The site on this target, an IPExxxVDY family protein from Bacteroidota, poses a problem of mixed chemistry: aromatic and aliphatic side chains lie among acidic ones, on both strands and loops. A binder must cover the nonpolar surface without leaving the neighbouring carboxylates short of water or polar partners. Every structure and effect described here is computed, not measured.

Target sequence: MDNSVLIALGIPEHGWLPVEIHHRDFHLEFAASDVLNDPIEELYNTVTNLQDNELRRTTWWLEPAAYFFDFERAGQSIVLTIIETQDLHGGSANNTLLLTIKGTDKEILEPFRIVLRQFCSQSYEENHWPYKLNENKLKSLM

The starting design, a 63-residue minibinder: VSPRPPGGRARTPEVLEARIQFPEDYYDLLVEQGEATEEATEDYLEALSRLLAQLEAARRRAQ

Predicted structure:
């Protein structure tokens, strides 16, 4: 069985970015909010700057729920953990672990680099998606 | 089983009024928990400013 992550970013509409992720039998599809954060920039920072023994989180807000994509580098391995939270107001007891996978940089991080390049190569009207990576970050991704 | 947000809806005044509540609730929670850093406050104010500008524009369009 292929251990690679499959990730797709859709065309954002009215501040909602479609996201779809697959790994083997696991499938998750949602639309991410543009209100509290720029998840594209968070993902960029992860795929370009993930250091050994560092954990970086990309937060995908659903208003008020969220998915967290937690990436950690352990030597040659990348661990991706997907967590769902319903709870803006309470403790971590409402978090649900959906997926933990371990793989290589190529299996786990490269798919995200590819879709970031595709997404950032297009322009979107501000009322659909208000964020852009600056030119230096775009160059480093390419 | 996760609830899905109503994605893809146009930014009508009604939709924007409801969406403004989300960053307010989030920021109030950070304040209650003692986690409202300068950065979190700036992010909240920026988000609110964008939504309020969109709401004003949507109200003019609806008239």
């Amino acid at each position: 069985m292929d251990n690679s992550v499959l990730i797709a970013l859709g065309i954002p509409e009215h501040g909602w970015l479609p996201v779809e992720i697959h790994h083997r039998d696991f499938h998750l599809e949602f639309a991410a909010s543009d209100v509290l954060n720029d998840p594209i920039e968070e993902l960029y920072n992860t795929v370009t700057n993930l250091q050994d023994n560092e954990l970086r989180r990309t937060t995908w807000w659903l208003e008020p729920a969220a998915y967290f994509f937690d990436f950690e580098r352990a030597g040659q391995s990348i661990v991706l953990t997907i967590i769902e939270t319903q709870d803006l107001h309470g403790g971590s007891a409402n978090n649900t672990l959906l997926l933990t996978i371990k793989g290589t940089d190529k299996e786990i991080l490269e798919p995200f680099r590819i879709v970031l390049r595709q997404f950032c190569s297009q322009s979107y009207e501000e009322n659909h998606w208000p964020y852009k990576l600056n030119e230096n970050k775009l160059k480093s991704l390419m | 089983v996760s609830p899905r947000p109503p994605g893809g809806r146009a930014r009508t005044p009604e939709v924007l009024e409801a969406r403004i509540q989300f960053p307010e609730d989030y920021y109030d929670l950070l304040v209650e928990q003692g986690e409202a850093t300068e950065e979190a406050t700036e992010d909240y104010l920026e988000a609110l400013s964008r939504l309020l500008a969109q709401l004003e524009a949507a109200r003019r369009r609806a008239q």

The binder approaches with an N-terminal loop and two helices. Changes always refer to the binder, and residues of its partner are marked as target.

Against the target, the S2T+F22H form is predicted to perform worse than the starting design. It has no reliable bound model. S2 makes no lasting contact, whereas F22, on the first helix, nestles among target V35, L36, W61, E63, P64 and L88. A smaller, more polar imidazole probably suits this largely nonpolar pocket less well.

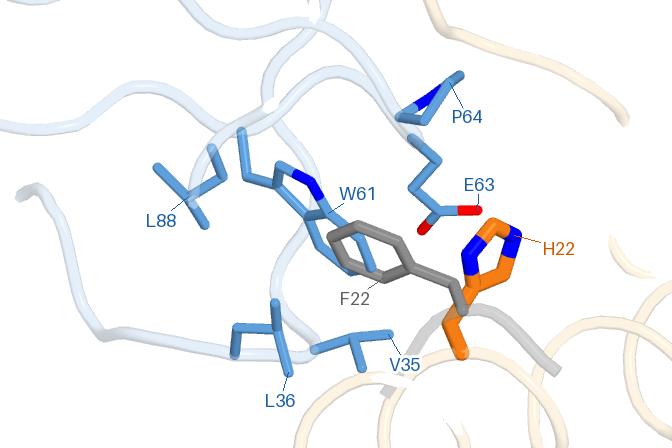
F22H beside target V35, L36, W61, E63, P64 and L88, with the old side chain gray, the new one orange and target residues blue. In every panel, a dashed line is a polar contact in that particular model; the discussion ignores those that don't recur across predictions.

Put simply, R4W+G7T is expected to leave the binder sticking about as tightly as before. In the loop, W4 lies against target E29, F30 and A31, where arginine had no stable partner, and T7 only grazes the surface, as glycine did. The added contact brings no evident gain, and the starting design remains the current lead.

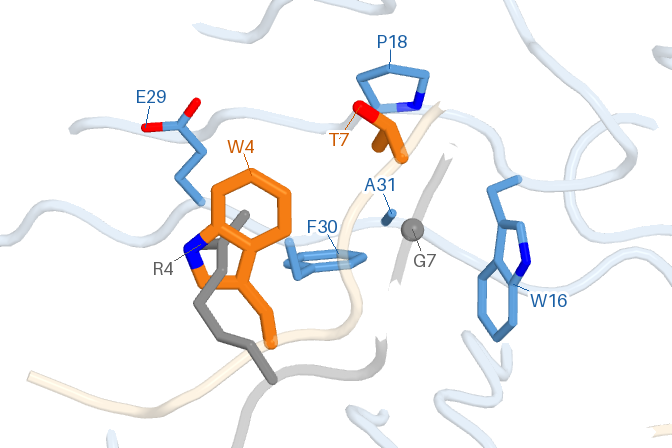
R4W+G7T with target W16, P18, E29, F30 and A31.

Predicted binding after S2D+G8W+F22N+L29W is much weaker. The complex cannot be modelled with confidence. A small polar amide is a likely misfit in the F22 pocket, although bulky tryptophans also replace G8, which skims target E13, H14 and W16, and L29, which rests on target L88.

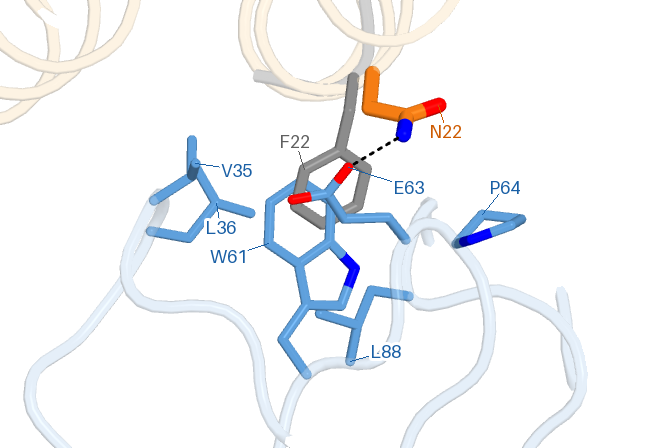
F22N with target V35, L36, W61, E63, P64 and L88.

Following F22K+R50L, the target is expected to be bound far less well than by the current lead. No dependable pose emerges. Lysine brings a charge into the F22 pocket, and leucine cannot make the hydrogen bonds that R50, on the second helix, forms with target Y131 and the backbone of target V35. Either could be costly.

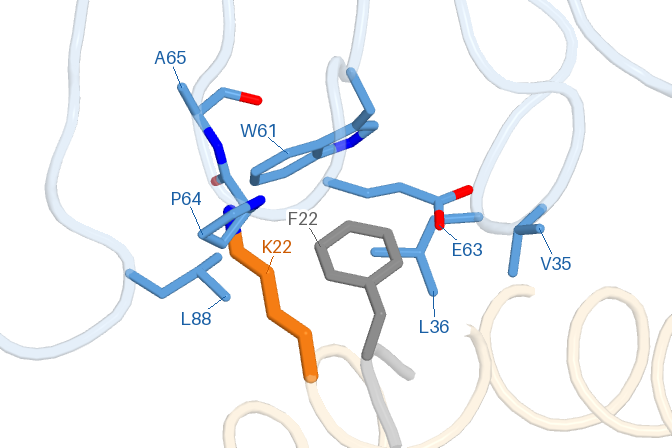
F22K, laid onto the earlier pose, with target V35, L36, W61, E63, P64 and L88.

With E24I+L29F, the modelled association with the target seems to improve. Both positions are on the first helix. F29 keeps the contact with target L88 and extends it to H89, while position 24 has no regular partner before or after, and R19 loses a hydrogen bond to target S33. The broader ring is a plausible, though unisolated, source of the gain. This variant becomes the current lead.

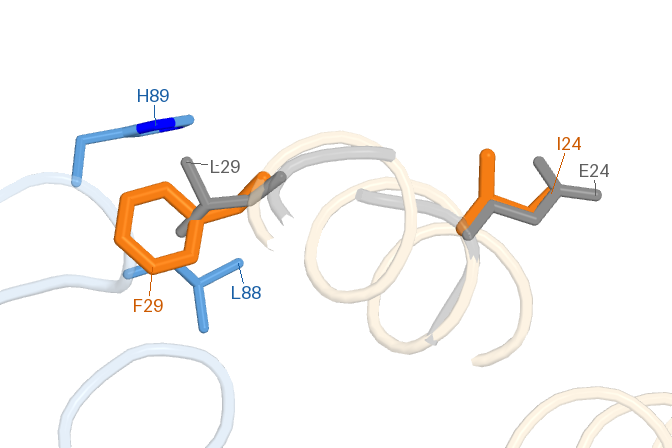
L29F+E24I with target L88 and H89.

The R11L+A47G form is predicted to perform worse than the current lead. In the loop, R11 forms a salt bridge with target D34 and hydrogen bonds to the backbones of target H14 and N127; leucine only leans on H14. On the second helix, G47 all but loses alanine's contact with target V35, and R50 releases that residue's backbone. These uncompensated losses may together explain the decline.

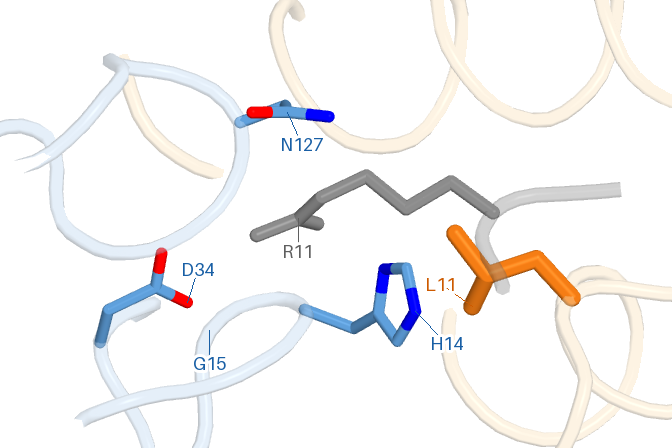
R11L with target H14, G15, D34 and N127.

In the prediction, F29Y+A47I leaves the binder holding on much as before. Y29 covers target L88 and H89 just as phenylalanine does, and I47 meets target L36 instead of V35. R19 regains target S33, while R50 loses target P130 and the backbone of D34. The exchanges may cancel out, and neither change is kept.

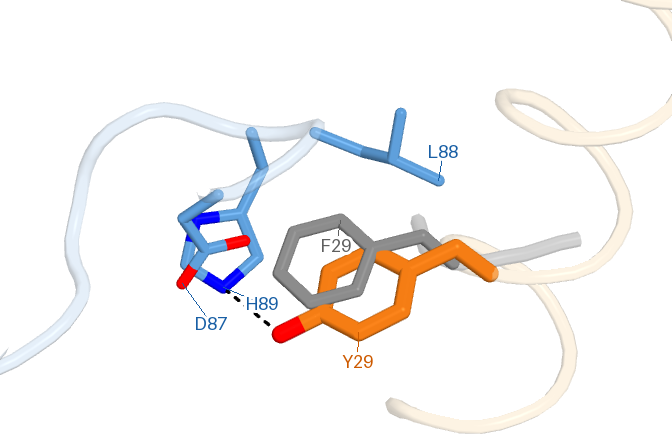
F29Y with target D87, L88 and H89.

Computed binding after R19V+P23M+R50T+L51M is far weaker. The binder finds no well-defined placement. In the current lead, R19 reaches from the first helix to form salt bridges with target D34 and E63, which valine cannot do. Threonine probably falls short of R50's partners, and P23 and L51 both adjoin target V35, so the cause cannot be narrowed to one position.

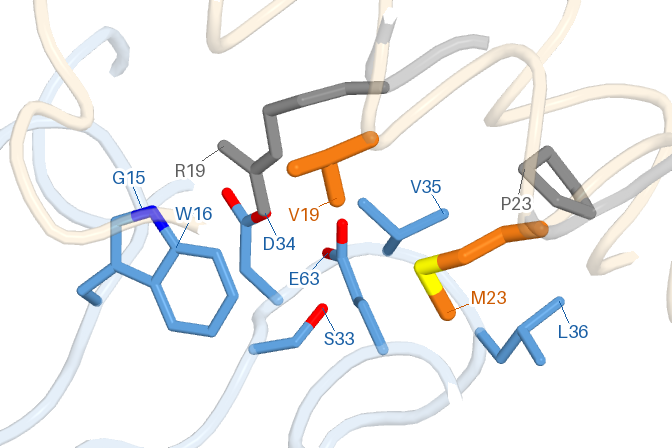
R19V+P23M, laid onto the earlier pose, with target S33, D34, V35, L36 and E63.

Following R19E+F22G, the target is predicted to be held much more poorly. The model gives no trustworthy complex. Glutamate would face the two target carboxylates that R19 pairs with, inviting repulsion, while glycine would empty the F22 pocket and could loosen the helix.

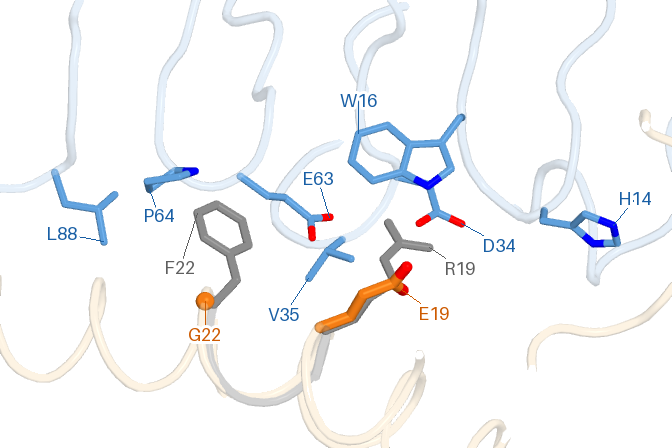
F22G+R19E, laid onto the earlier pose, with target H14, W16, D34, V35, E63, P64 and L88.

With G7R+R11P, the predicted association improves greatly. Where glycine had no consistent contact, R7 forms a salt bridge with target E13 and a hydrogen bond to the backbone of target I11. P11 gives up arginine's polar bonds and retains contact with target H14. The pose shifts, bringing P3 and R4 onto target W16, although R50 loses its bond to the backbone of target V35.

The salt bridge at position 11 is thus dispensable in this setting. Proline may stiffen the loop while R7 supplies a new anchor, but their contributions are not separated. Both are carried forward.

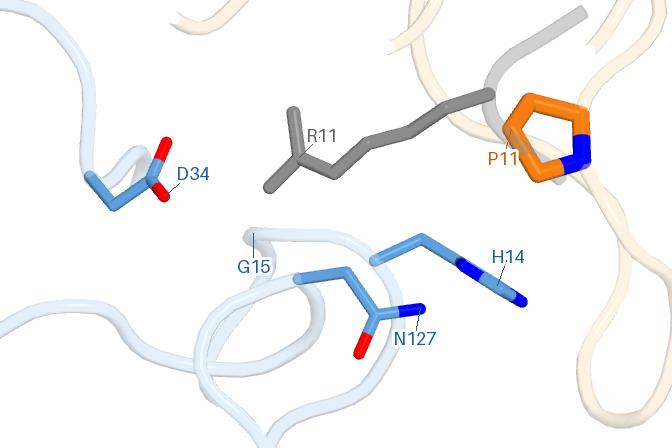
R11P with target H14, G15, D34 and N127.

Against the target, the P3F+V15E+P23L+A53P form is predicted to outperform the current lead. F3 stays on target W16, without proline's backbone hydrogen bond, and L23 takes over the contact with target V35. Positions 15 and 53, in the helices, remain without stable partners. The loop resettles, with P5 replacing R4 on target W16 and A31, and P6 replacing P5 on target H14. Larger nonpolar side chains may cover the surface better, but the contacts single out no cause. All four changes enter the current lead.

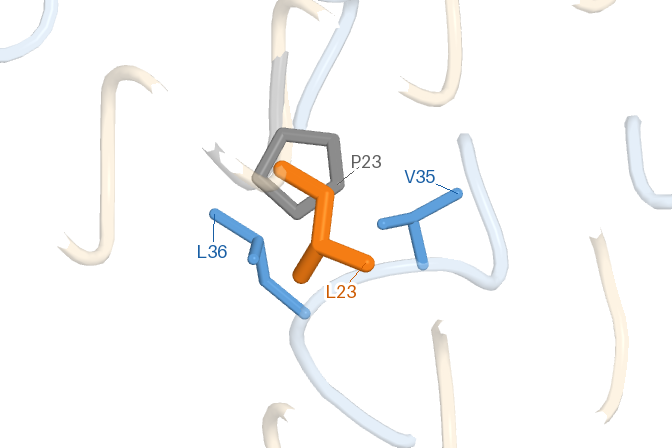
P23L with target V35 and L36.

Put simply, F22H+R50Q is expected to make the binder stick far less tightly. Its position on the target is unresolved. Histidine again replaces the pocket's phenyl ring, and the shorter, neutral glutamine may not reproduce R50's hydrogen bonds to target Y131 and the D34 backbone, or its contact with target P130.

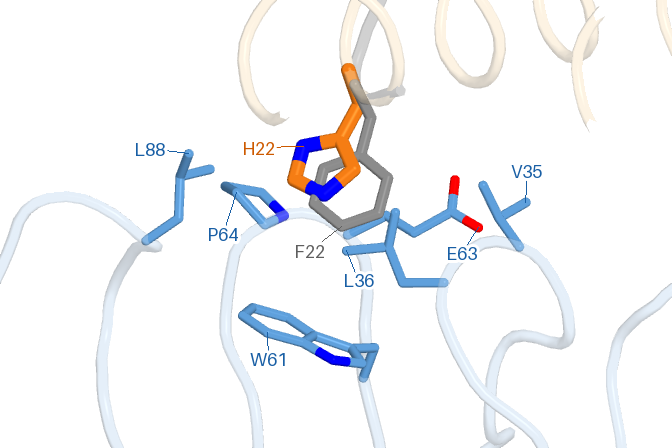
F22H, laid onto the earlier pose, with target V35, L36, W61, E63, P64 and L88.

Modelled binding after P5T+R19L is much weaker. No convincing pose is found. R19 by now bonds to target S33 and the backbones of H14 and G15, besides pairing with D34 and E63. Leucine can supply none of these bonds, which is the likelier explanation, though P5's fit against target W16 and A31 may also matter.

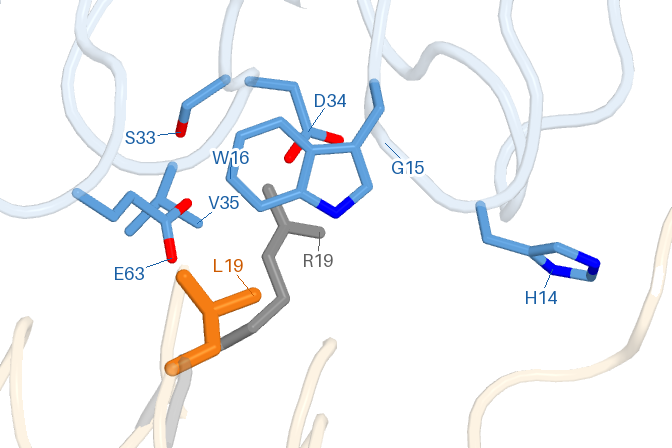
R19L, laid onto the earlier pose, with target H14, G15, W16, S33, D34 and E63.

Following V1A+F3Q+R19E+L51F, the target is expected to be bound far worse than by the current lead. The arrangement of the complex is uncertain. V1 has no fixed partner and L51 only brushes target V35, but glutamine removes the ring lying on target W16. Reversing the charge beside target D34 and E63 is probably the heavier penalty.

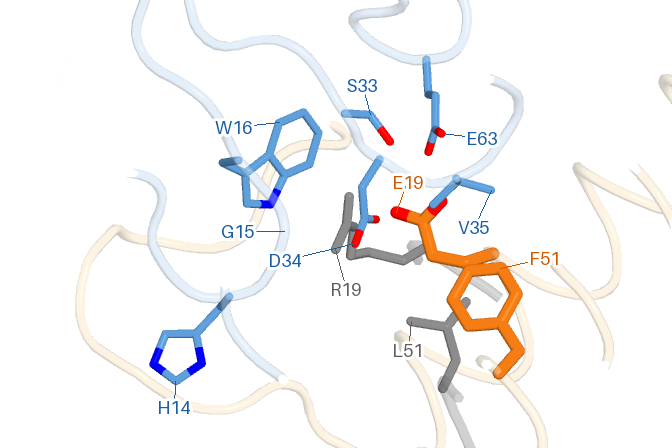
R19E+L51F with target H14, W16, S33, D34, V35 and E63.

With R7H+F22V, the computed association seems to deteriorate. H7 scarcely reaches target E13, losing the salt bridge, the bond to the target I11 backbone and contact with target P18. V22 retains only target E63 from the pocket. Both replacements appear too short, which suggests that nonpolar character alone is insufficient at position 22.

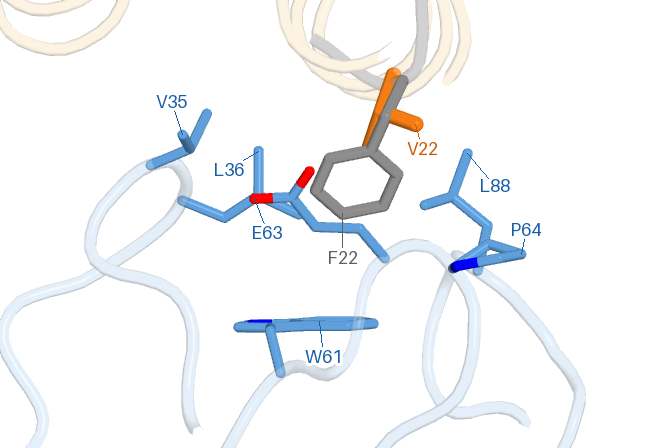
F22V with target V35, L36, W61, E63, P64 and L88.

The P11V+F22M form is predicted to perform less well than the current lead. V11 touches target H14 as proline does, but constrains the backbone less. M22 reaches target V35, L36, E63 and L88 while missing W61 and P64, so a flexible chain seems an incomplete substitute for the ring. Elsewhere, Q54 meets target N127 and R19 sits less closely against target E63.

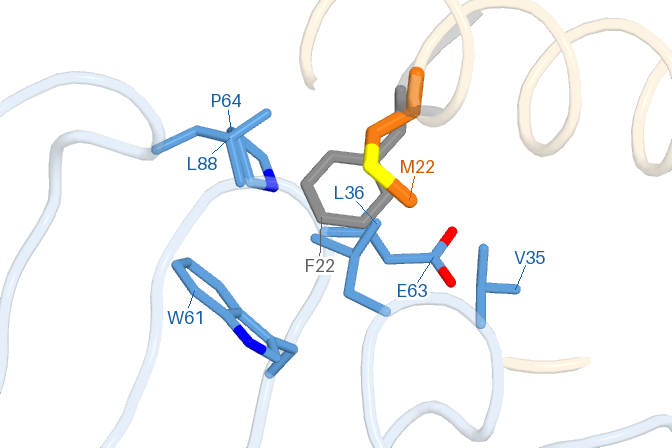
F22M with target V35, L36, W61, E63, P64 and L88.

P11V+F22K+L23D+Y26R is expected to loosen the binder's hold severely. No credible bound structure results. Alongside the loop change, three charges replace the first-helix residues that cover target V35, L36 and W61. Burying them would probably cost more in lost hydration than this surface can repay.

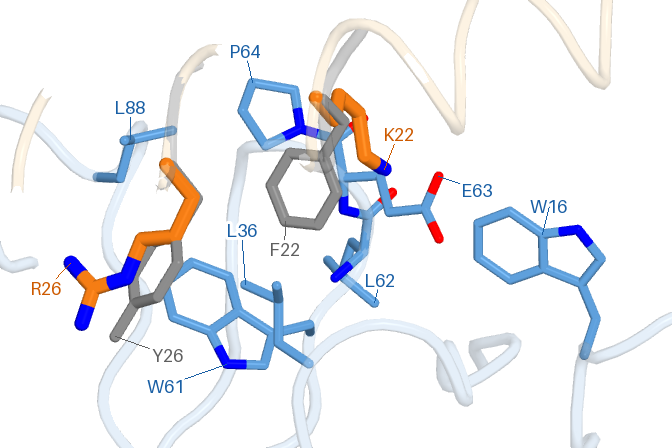
F22K+Y26R, laid onto the earlier pose, with target L36, W61, E63, P64 and L88.

The best design overall carries P3F+G7R+R11P+V15E+P23L+E24I+L29F+A53P. Its interface is modelled with confidence, and it is predicted to bind far better than the starting design.

Final sequence: VSFRPPRGRAPTPEELEARIQFLIDYYDFLVEQGEATEEATEDYLEALSRLLPQLEAARRRAQ

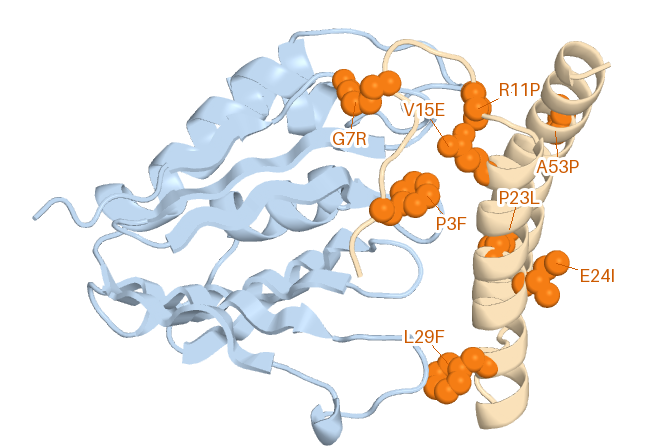
The whole final complex, with the target pale blue, the binder pale orange and side chains that differ from the start as orange spheres.

For this target, the predictions favor a phenyl ring at binder position 22, filling the pocket around target V35, L36, W61, P64 and L88, and arginine at 19, pairing with target D34 and E63. Every variant replacing either fares worse, although each carries other changes too. Around this core they favor L23 on target V35, Y26 on target L36 and W61, and an aromatic residue at 29 against target L88 and H89. R50 offers hydrogen bonds to target Y131 and the D34 backbone, but its importance is less certain because it is only replaced alongside F22 or R19.

In the loop, the favored combination is arginine at 7 for target E13 and proline at 11 against target H14, with nonpolar rings at 3 and 5 over target W16. The predictions argue against small, polar, charged or flexible side chains at 22, against acidic or aliphatic ones at 19, and against placing charges over the nonpolar patch that the first helix covers.